# Nanobody edits against a low molecular weight protein arginine phosphatase

The target is a low molecular weight protein arginine phosphatase from Oscillospiraceae.

Target sequence: MNHILVICSGNICRSPMAEGIIKKIISDFSIPDTMVSSAGLSAYDGEPASEYAIEALEEIGIDIKSHRSRRVMKQDLDEADCIYVMTEQHKNVIIDAVPETENKIVVMEIADPFGQSLAKYRLCCAQMVDYFKKELAVDSL

Starting nanobody, numbered sequentially along the chain: EVQLVESGGGLVQTGDSLRLSCAASGSDFSYAVMAWFRQAPGKQRELVARVDHRGATQYADFAKVRFTISRDTAKQTVYLQMSSLRPEDTAVYYCAVAQDMDQYWGQGTQVTVSS

All structures and binding effects described here are predicted by computation, and none is measured in a laboratory.

## CDR2 and CDR3

The first variant, D52I+A96I, gives a large predicted loss against the starting design. Originally, the binder's Asp52 rests on target Phe114 near the like-charged target Asp112, while its Ala96 touches target Tyr44 and hydrogen-bonds to it through the backbone. The variant cannot be placed reliably on the target. A branched isoleucine may crowd either site, but the two effects cannot be separated.

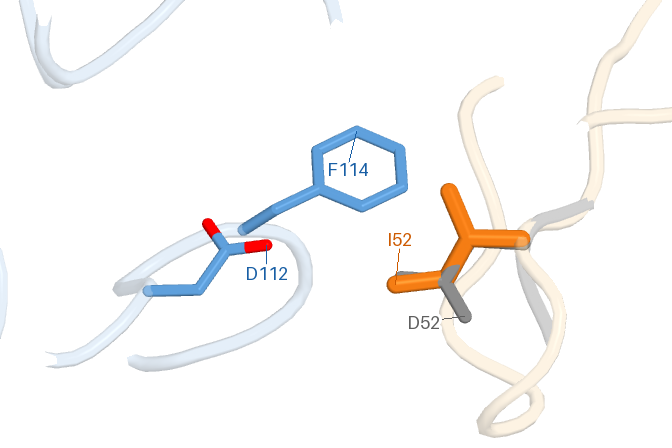
D52I overlaid on the earlier pose near target Asp112 and Phe114, with the old side chain gray, the new one orange and target residues blue. Here and below, any dashes link polar atoms that lie close in one sampled model; the discussion ignores those that don't recur across predictions.

R54Y is predicted to impair binding. Arg54 in CDR2 forms a salt bridge with target Asp112 and a hydrogen bond to the backbone of target Phe114, whereas tyrosine finds no lasting contact. This edit alone cannot show whether the cost comes from removing arginine or from introducing a bulky ring with no partner.

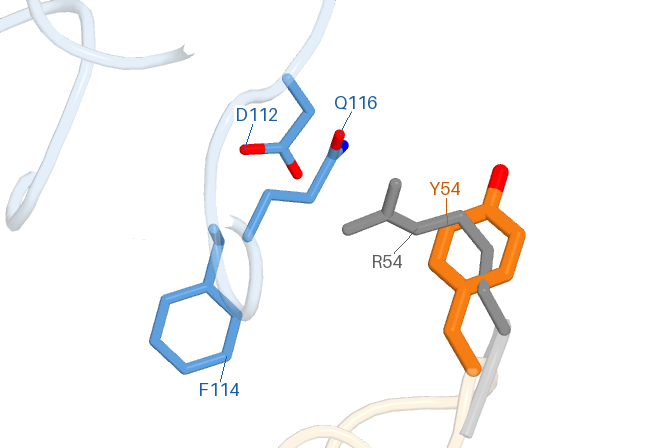
R54Y beside target Asp112, Phe114 and Gln116.

R54Y+V97A leaves predicted binding about level with the starting design, which remains the current lead. Tyr54 only grazes target Asp112. In CDR3, Val97 has marginal contact with target Tyr44, while Ala97 makes a backbone hydrogen bond to it. Comparison with R54Y alone suggests that V97A offsets the tyrosine's cost, perhaps by letting the backbone settle closer.

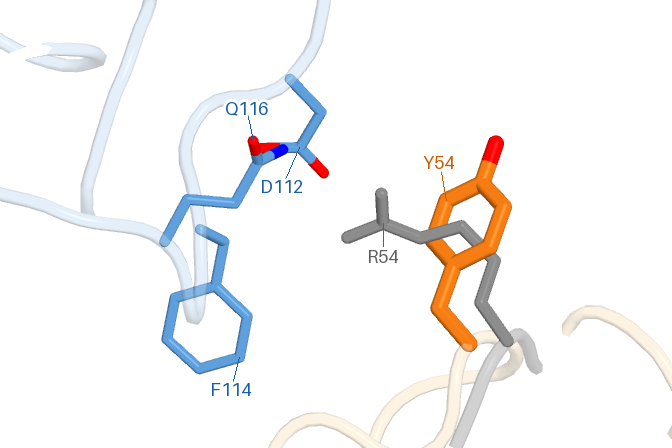
R54Y in the paired variant, with target Asp112, Phe114 and Gln116.

Q103E brings a large predicted loss. Gln103 in CDR3 hydrogen-bonds to target Asp45 and the backbone of target Ala43, and lies against target Arg71. With glutamate, no dependable complex emerges. The side chain has nearly the same shape, so the likely problems are its inability to donate hydrogen bonds and its negative charge beside the target's aspartate.

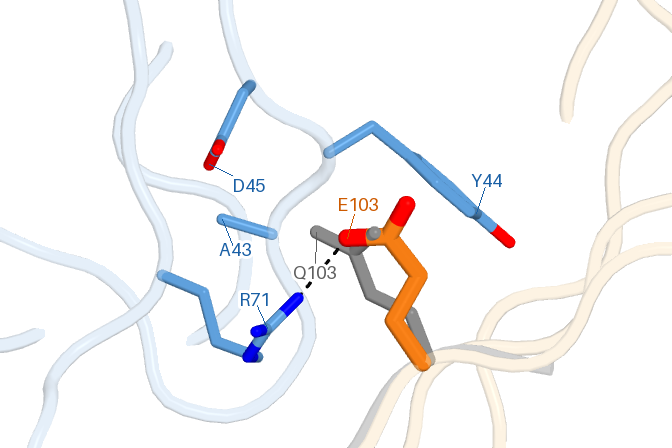
Q103E among target Ala43, Tyr44, Asp45 and Arg71.

D52R+T57E is predicted to impair binding severely. Arginine would remove the like-charge pairing of binder Asp52 with target Asp112, and binder Thr57 only skims target Phe114 and Gly115, yet the variant has no well-defined binding position. The long arginine may not fit against target Phe114, or the new glutamate may disturb CDR2. Neither edit can be singled out.

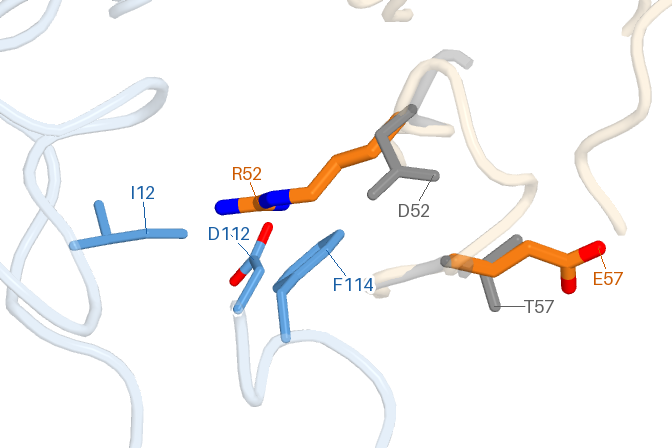
D52R+T57E superimposed on the earlier pose, with target Ile12, Asp112 and Phe114.

## Around target Tyr44 and the flanking contacts

V33I+T57A yields a predicted gain and becomes the current lead. Like valine, Ile33 in CDR1 sits against target Ser42 and Tyr44, with a backbone hydrogen bond to the latter, while Ala57 only brushes target Phe114. Elsewhere, target Glu47 gains a salt bridge and packing from binder Arg50 and a hydrogen bond from binder Gln58. The binder's Asp61 no longer lies near the like-charged target Glu51, though its Gln103 loses contact with target Arg71 and its Trp105 with target Tyr44. A small shift in how the nanobody sits may underlie the gain, which belongs to the two edits jointly.

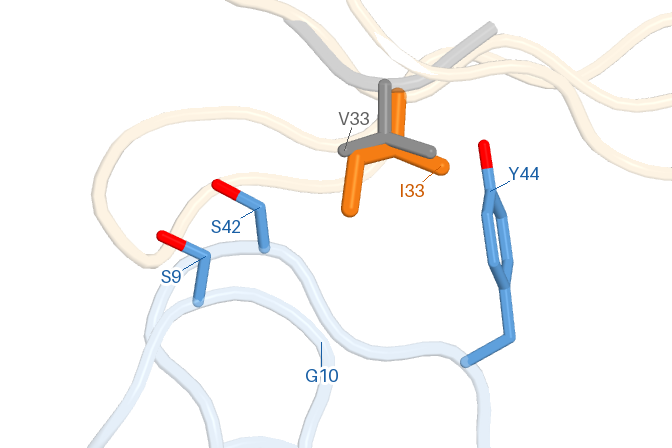
V33I with target Ser9, Gly10, Ser42 and Tyr44.

A35G causes a large predicted loss. Ala35 in CDR1 presses against target Tyr44, and glycine exchanges that packing for a backbone hydrogen bond. The tyrosine also loses its hydrogen bond with binder Ala98 and its contact with binder Gln103, although binder Arg50 now touches it. The alanine's methyl group probably helps seat the ring.

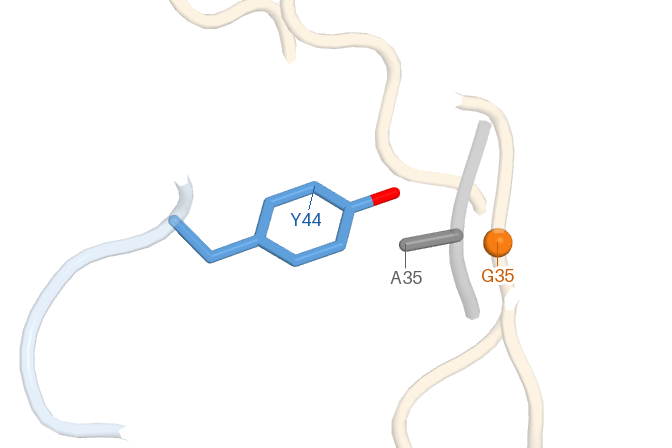
A35G next to target Tyr44.

D102N makes no appreciable difference to predicted binding and is not kept. Asp102 in CDR3 lies at the fringe of the interface near target Leu41, and asparagine adds only a faint contact with target Arg71. The bonds to target Glu47 disappear while the earlier packing of binder Gln103 and Trp105 returns, suggesting that the two arrangements are comparable and the charge here is dispensable.

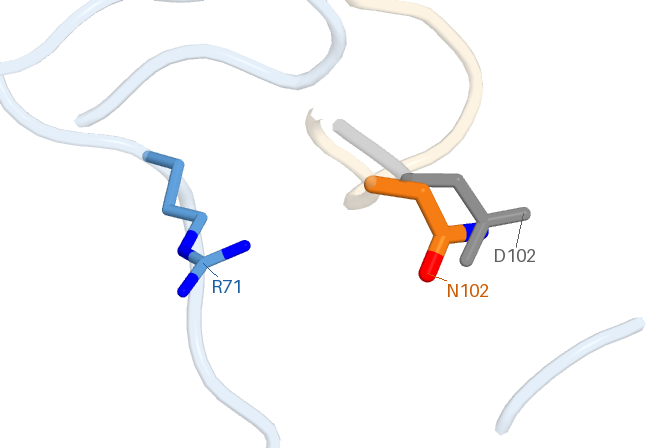
D102N near target Arg71.

A96V is predicted to be neutral, so the current lead stands. Valine retains alanine's packing and backbone hydrogen bond with target Tyr44, and binder Arg50 picks up contacts with target Tyr44 and Phe114. This CDR3 position apparently has room for a slightly larger side chain without benefiting from it.

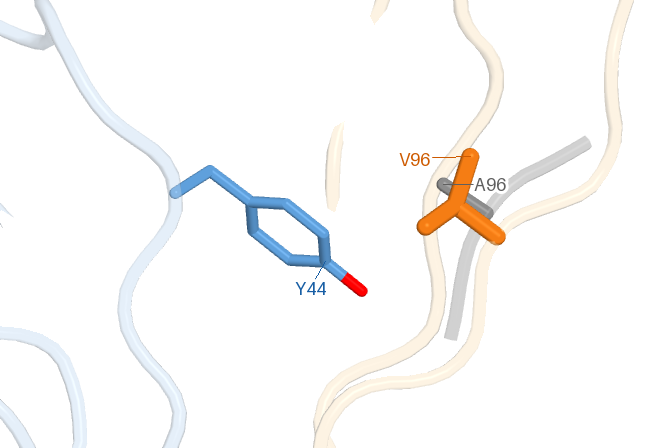
A96V beside target Tyr44.

A35I is predicted to impair binding sharply. Where alanine fits against target Tyr44, isoleucine leaves the nanobody without a credible docked position. Together with the glycine result, this suggests a tightly sized space in which a methyl group is useful and a larger, branched side chain collides with the ring.

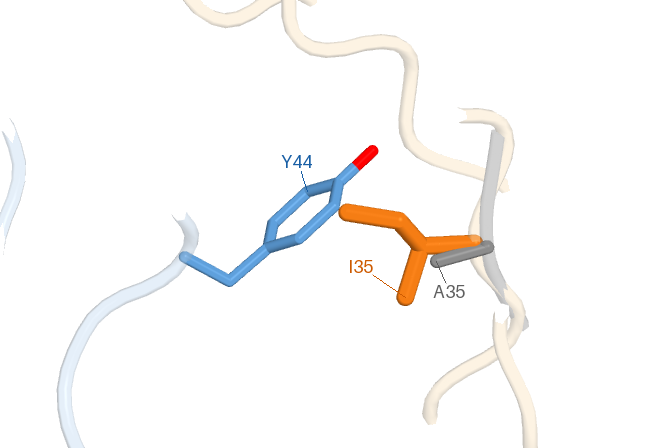
A35I laid over the earlier pose at target Tyr44.

A57Y results in a predicted loss. The CDR2 tyrosine, like the alanine before it, scarcely reaches target Phe114, so no aromatic packing develops. Meanwhile target Glu47 loses its packing with binder Arg50 and its hydrogen bond with binder Gln58, and binder Asp61 again approaches target Glu51. The added bulk may unsettle its neighbors while contributing nothing itself.

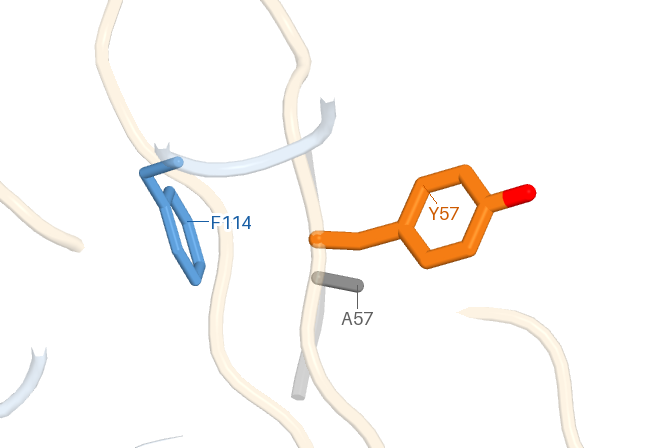
A57Y near target Phe114.

With I33R, the predicted loss is large. Arginine keeps the backbone hydrogen bond to target Tyr44 and the contact with target Ser42, and it reaches target Gly10 and forms a salt bridge with target Asp112. However, isoleucine's packing against target Tyr44 is gone, as is that of binder Gln103, and binder Gln58 and Asp100 lose hydrogen bonds. Hydrophobic cover for the tyrosine seems to matter more here than a new charge pair.

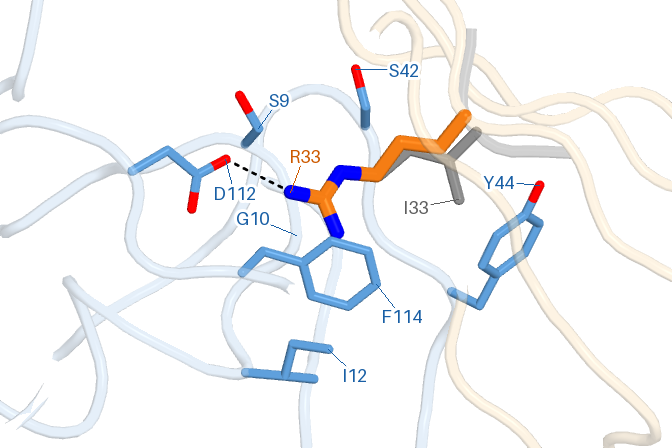
I33R with target Ser9, Gly10, Ile12, Ser42, Tyr44, Asp112 and Phe114.

## CDR2 beside target Asp112

R54N is predicted to improve binding and is carried forward. Asparagine gives up arginine's salt bridge to target Asp112 and its hydrogen bond to the backbone of target Phe114, and makes no persistent contact of its own. The contacts therefore do not explain the gain. They do suggest that the earlier loss with R54Y owes more to tyrosine than to the missing salt bridge, and a small polar residue may simply suit this loop.

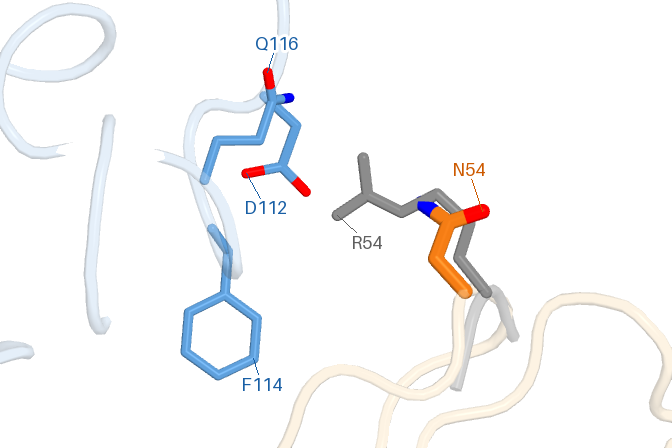
R54N alongside target Asp112, Phe114 and Gln116.

## CDR3 along target Leu41 to Tyr44

D100P produces a large predicted loss. In the current lead, Asp100 makes a backbone hydrogen bond to target Ser42 and leans on target Val93. The proline variant has no trustworthy bound arrangement. Proline lacks a backbone NH and restricts the chain's angles, either of which could disrupt this stretch of CDR3.

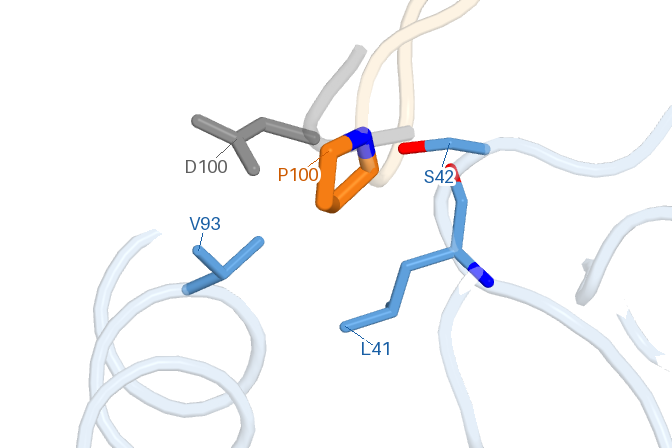
D100P overlaid on the earlier pose, with target Leu41, Ser42 and Val93.

D100Q+M101L is predicted to impair binding greatly. Binder Met101 pairs its backbone with that of target Leu41 and nestles among target Leu41, Val72, Val93 and Ala97. The variant's placement is too uncertain to assign contacts. Branched leucine may fit this hydrophobic patch less well than flexible methionine, but replacing binder Asp100 could equally be responsible.

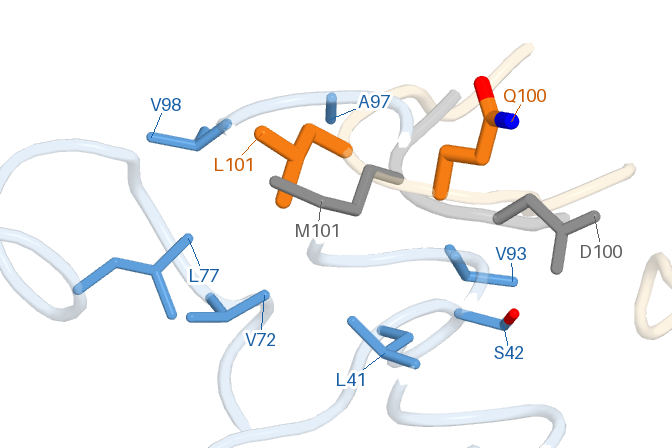
D100Q+M101L with target Leu41, Ser42, Val72, Leu77, Val93, Ala97 and Val98.

A98S gives a predicted gain and joins the current lead. Serine preserves alanine's packing against target Ser42 and Tyr44 and its backbone hydrogen bond to the tyrosine, and adds a hydrogen bond to the backbone of target Ser42. Binder Gln58 also gains contact with target Ile12, while binder Met101 loses contact with target Val93. The likely benefit is a hydroxyl small enough to reach a backbone partner without displacing the ring.

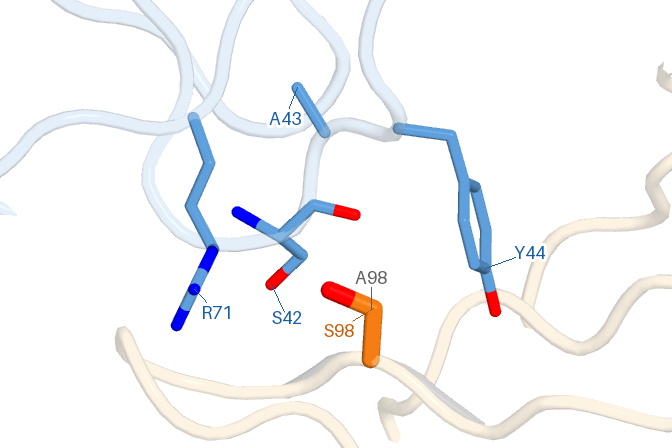
A98S among target Ser42, Ala43, Tyr44 and Arg71.

For D100S, the outcome is a predicted loss. Serine maintains both the backbone hydrogen bond to target Ser42 and the contact with target Val93, so the contacts offer no clear cause. Aspartate may contribute through its charge or by supporting the shape of CDR3.

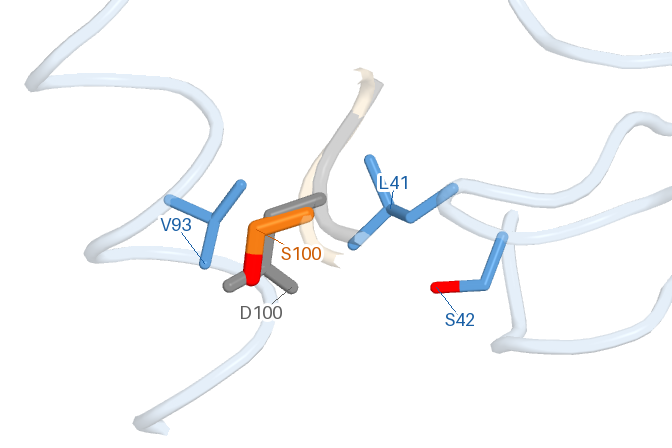
D100S beside target Leu41, Ser42 and Val93.

A96Y leads to a large predicted loss. Binder Ala96 lies directly against target Tyr44, and with tyrosine in its place no convincing complex forms in the model. Overcrowding is the probable reason, consistent with valine being tolerated here and with the large loss of the variant containing A96I.

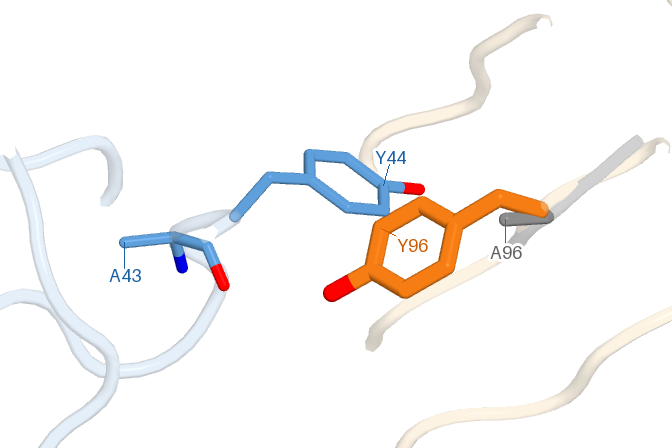
A96Y superimposed on the earlier pose, with target Ala43 and Tyr44.

## The whole interface

The best design overall is V33I+R54N+T57A+A98S, which shows a large predicted gain over the start and has a confidently modelled interface.

Final sequence: EVQLVESGGGLVQTGDSLRLSCAASGSDFSYAIMAWFRQAPGKQRELVARVDHNGAAQYADFAKVRFTISRDTAKQTVYLQMSSLRPEDTAVYYCAVSQDMDQYWGQGTQVTVSS

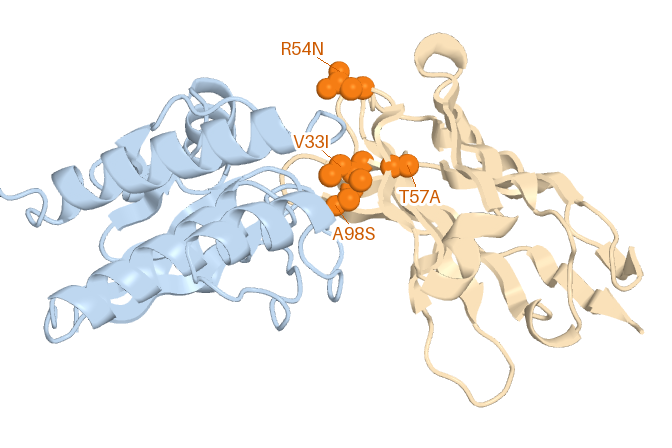
The final complex, with the target pale blue, the binder pale orange and side chains that differ from the start as orange spheres.

Above all, the predictions favor a close fit around target Tyr44, formed by binder Ile33, Ala35, Phe37, Ala96, Ser98 and Gln103. They favor a branched hydrophobic residue at 33, alanine at 35, alanine or valine at 96, a small hydrogen-bonding side chain at 98 and a neutral amide at 103. Further along CDR3, they favor keeping Asp100 and Met101, which hold the target's Leu41–Ser42 segment and reach its hydrophobic patch around Val72, Leu77 and Val93.

On the CDR2 side, binder Arg50, Asp52 and Ala56 cover target Phe114, Arg50 and Gln58 engage target Glu47, and framework Lys64 pairs with target Glu51. Here the predictions prefer asparagine at 54 and a small residue at 57, while CDR3 position 102 accepts either aspartate or asparagine.

The predictions disfavor shrinking or enlarging the binder's residue 35, tyrosine at 54, 57 or 96, proline or serine at 100, and charge at 103 as glutamate or at 33 as arginine. A salt bridge to target Asp112 appears dispensable and does not make up for lost packing around target Tyr44.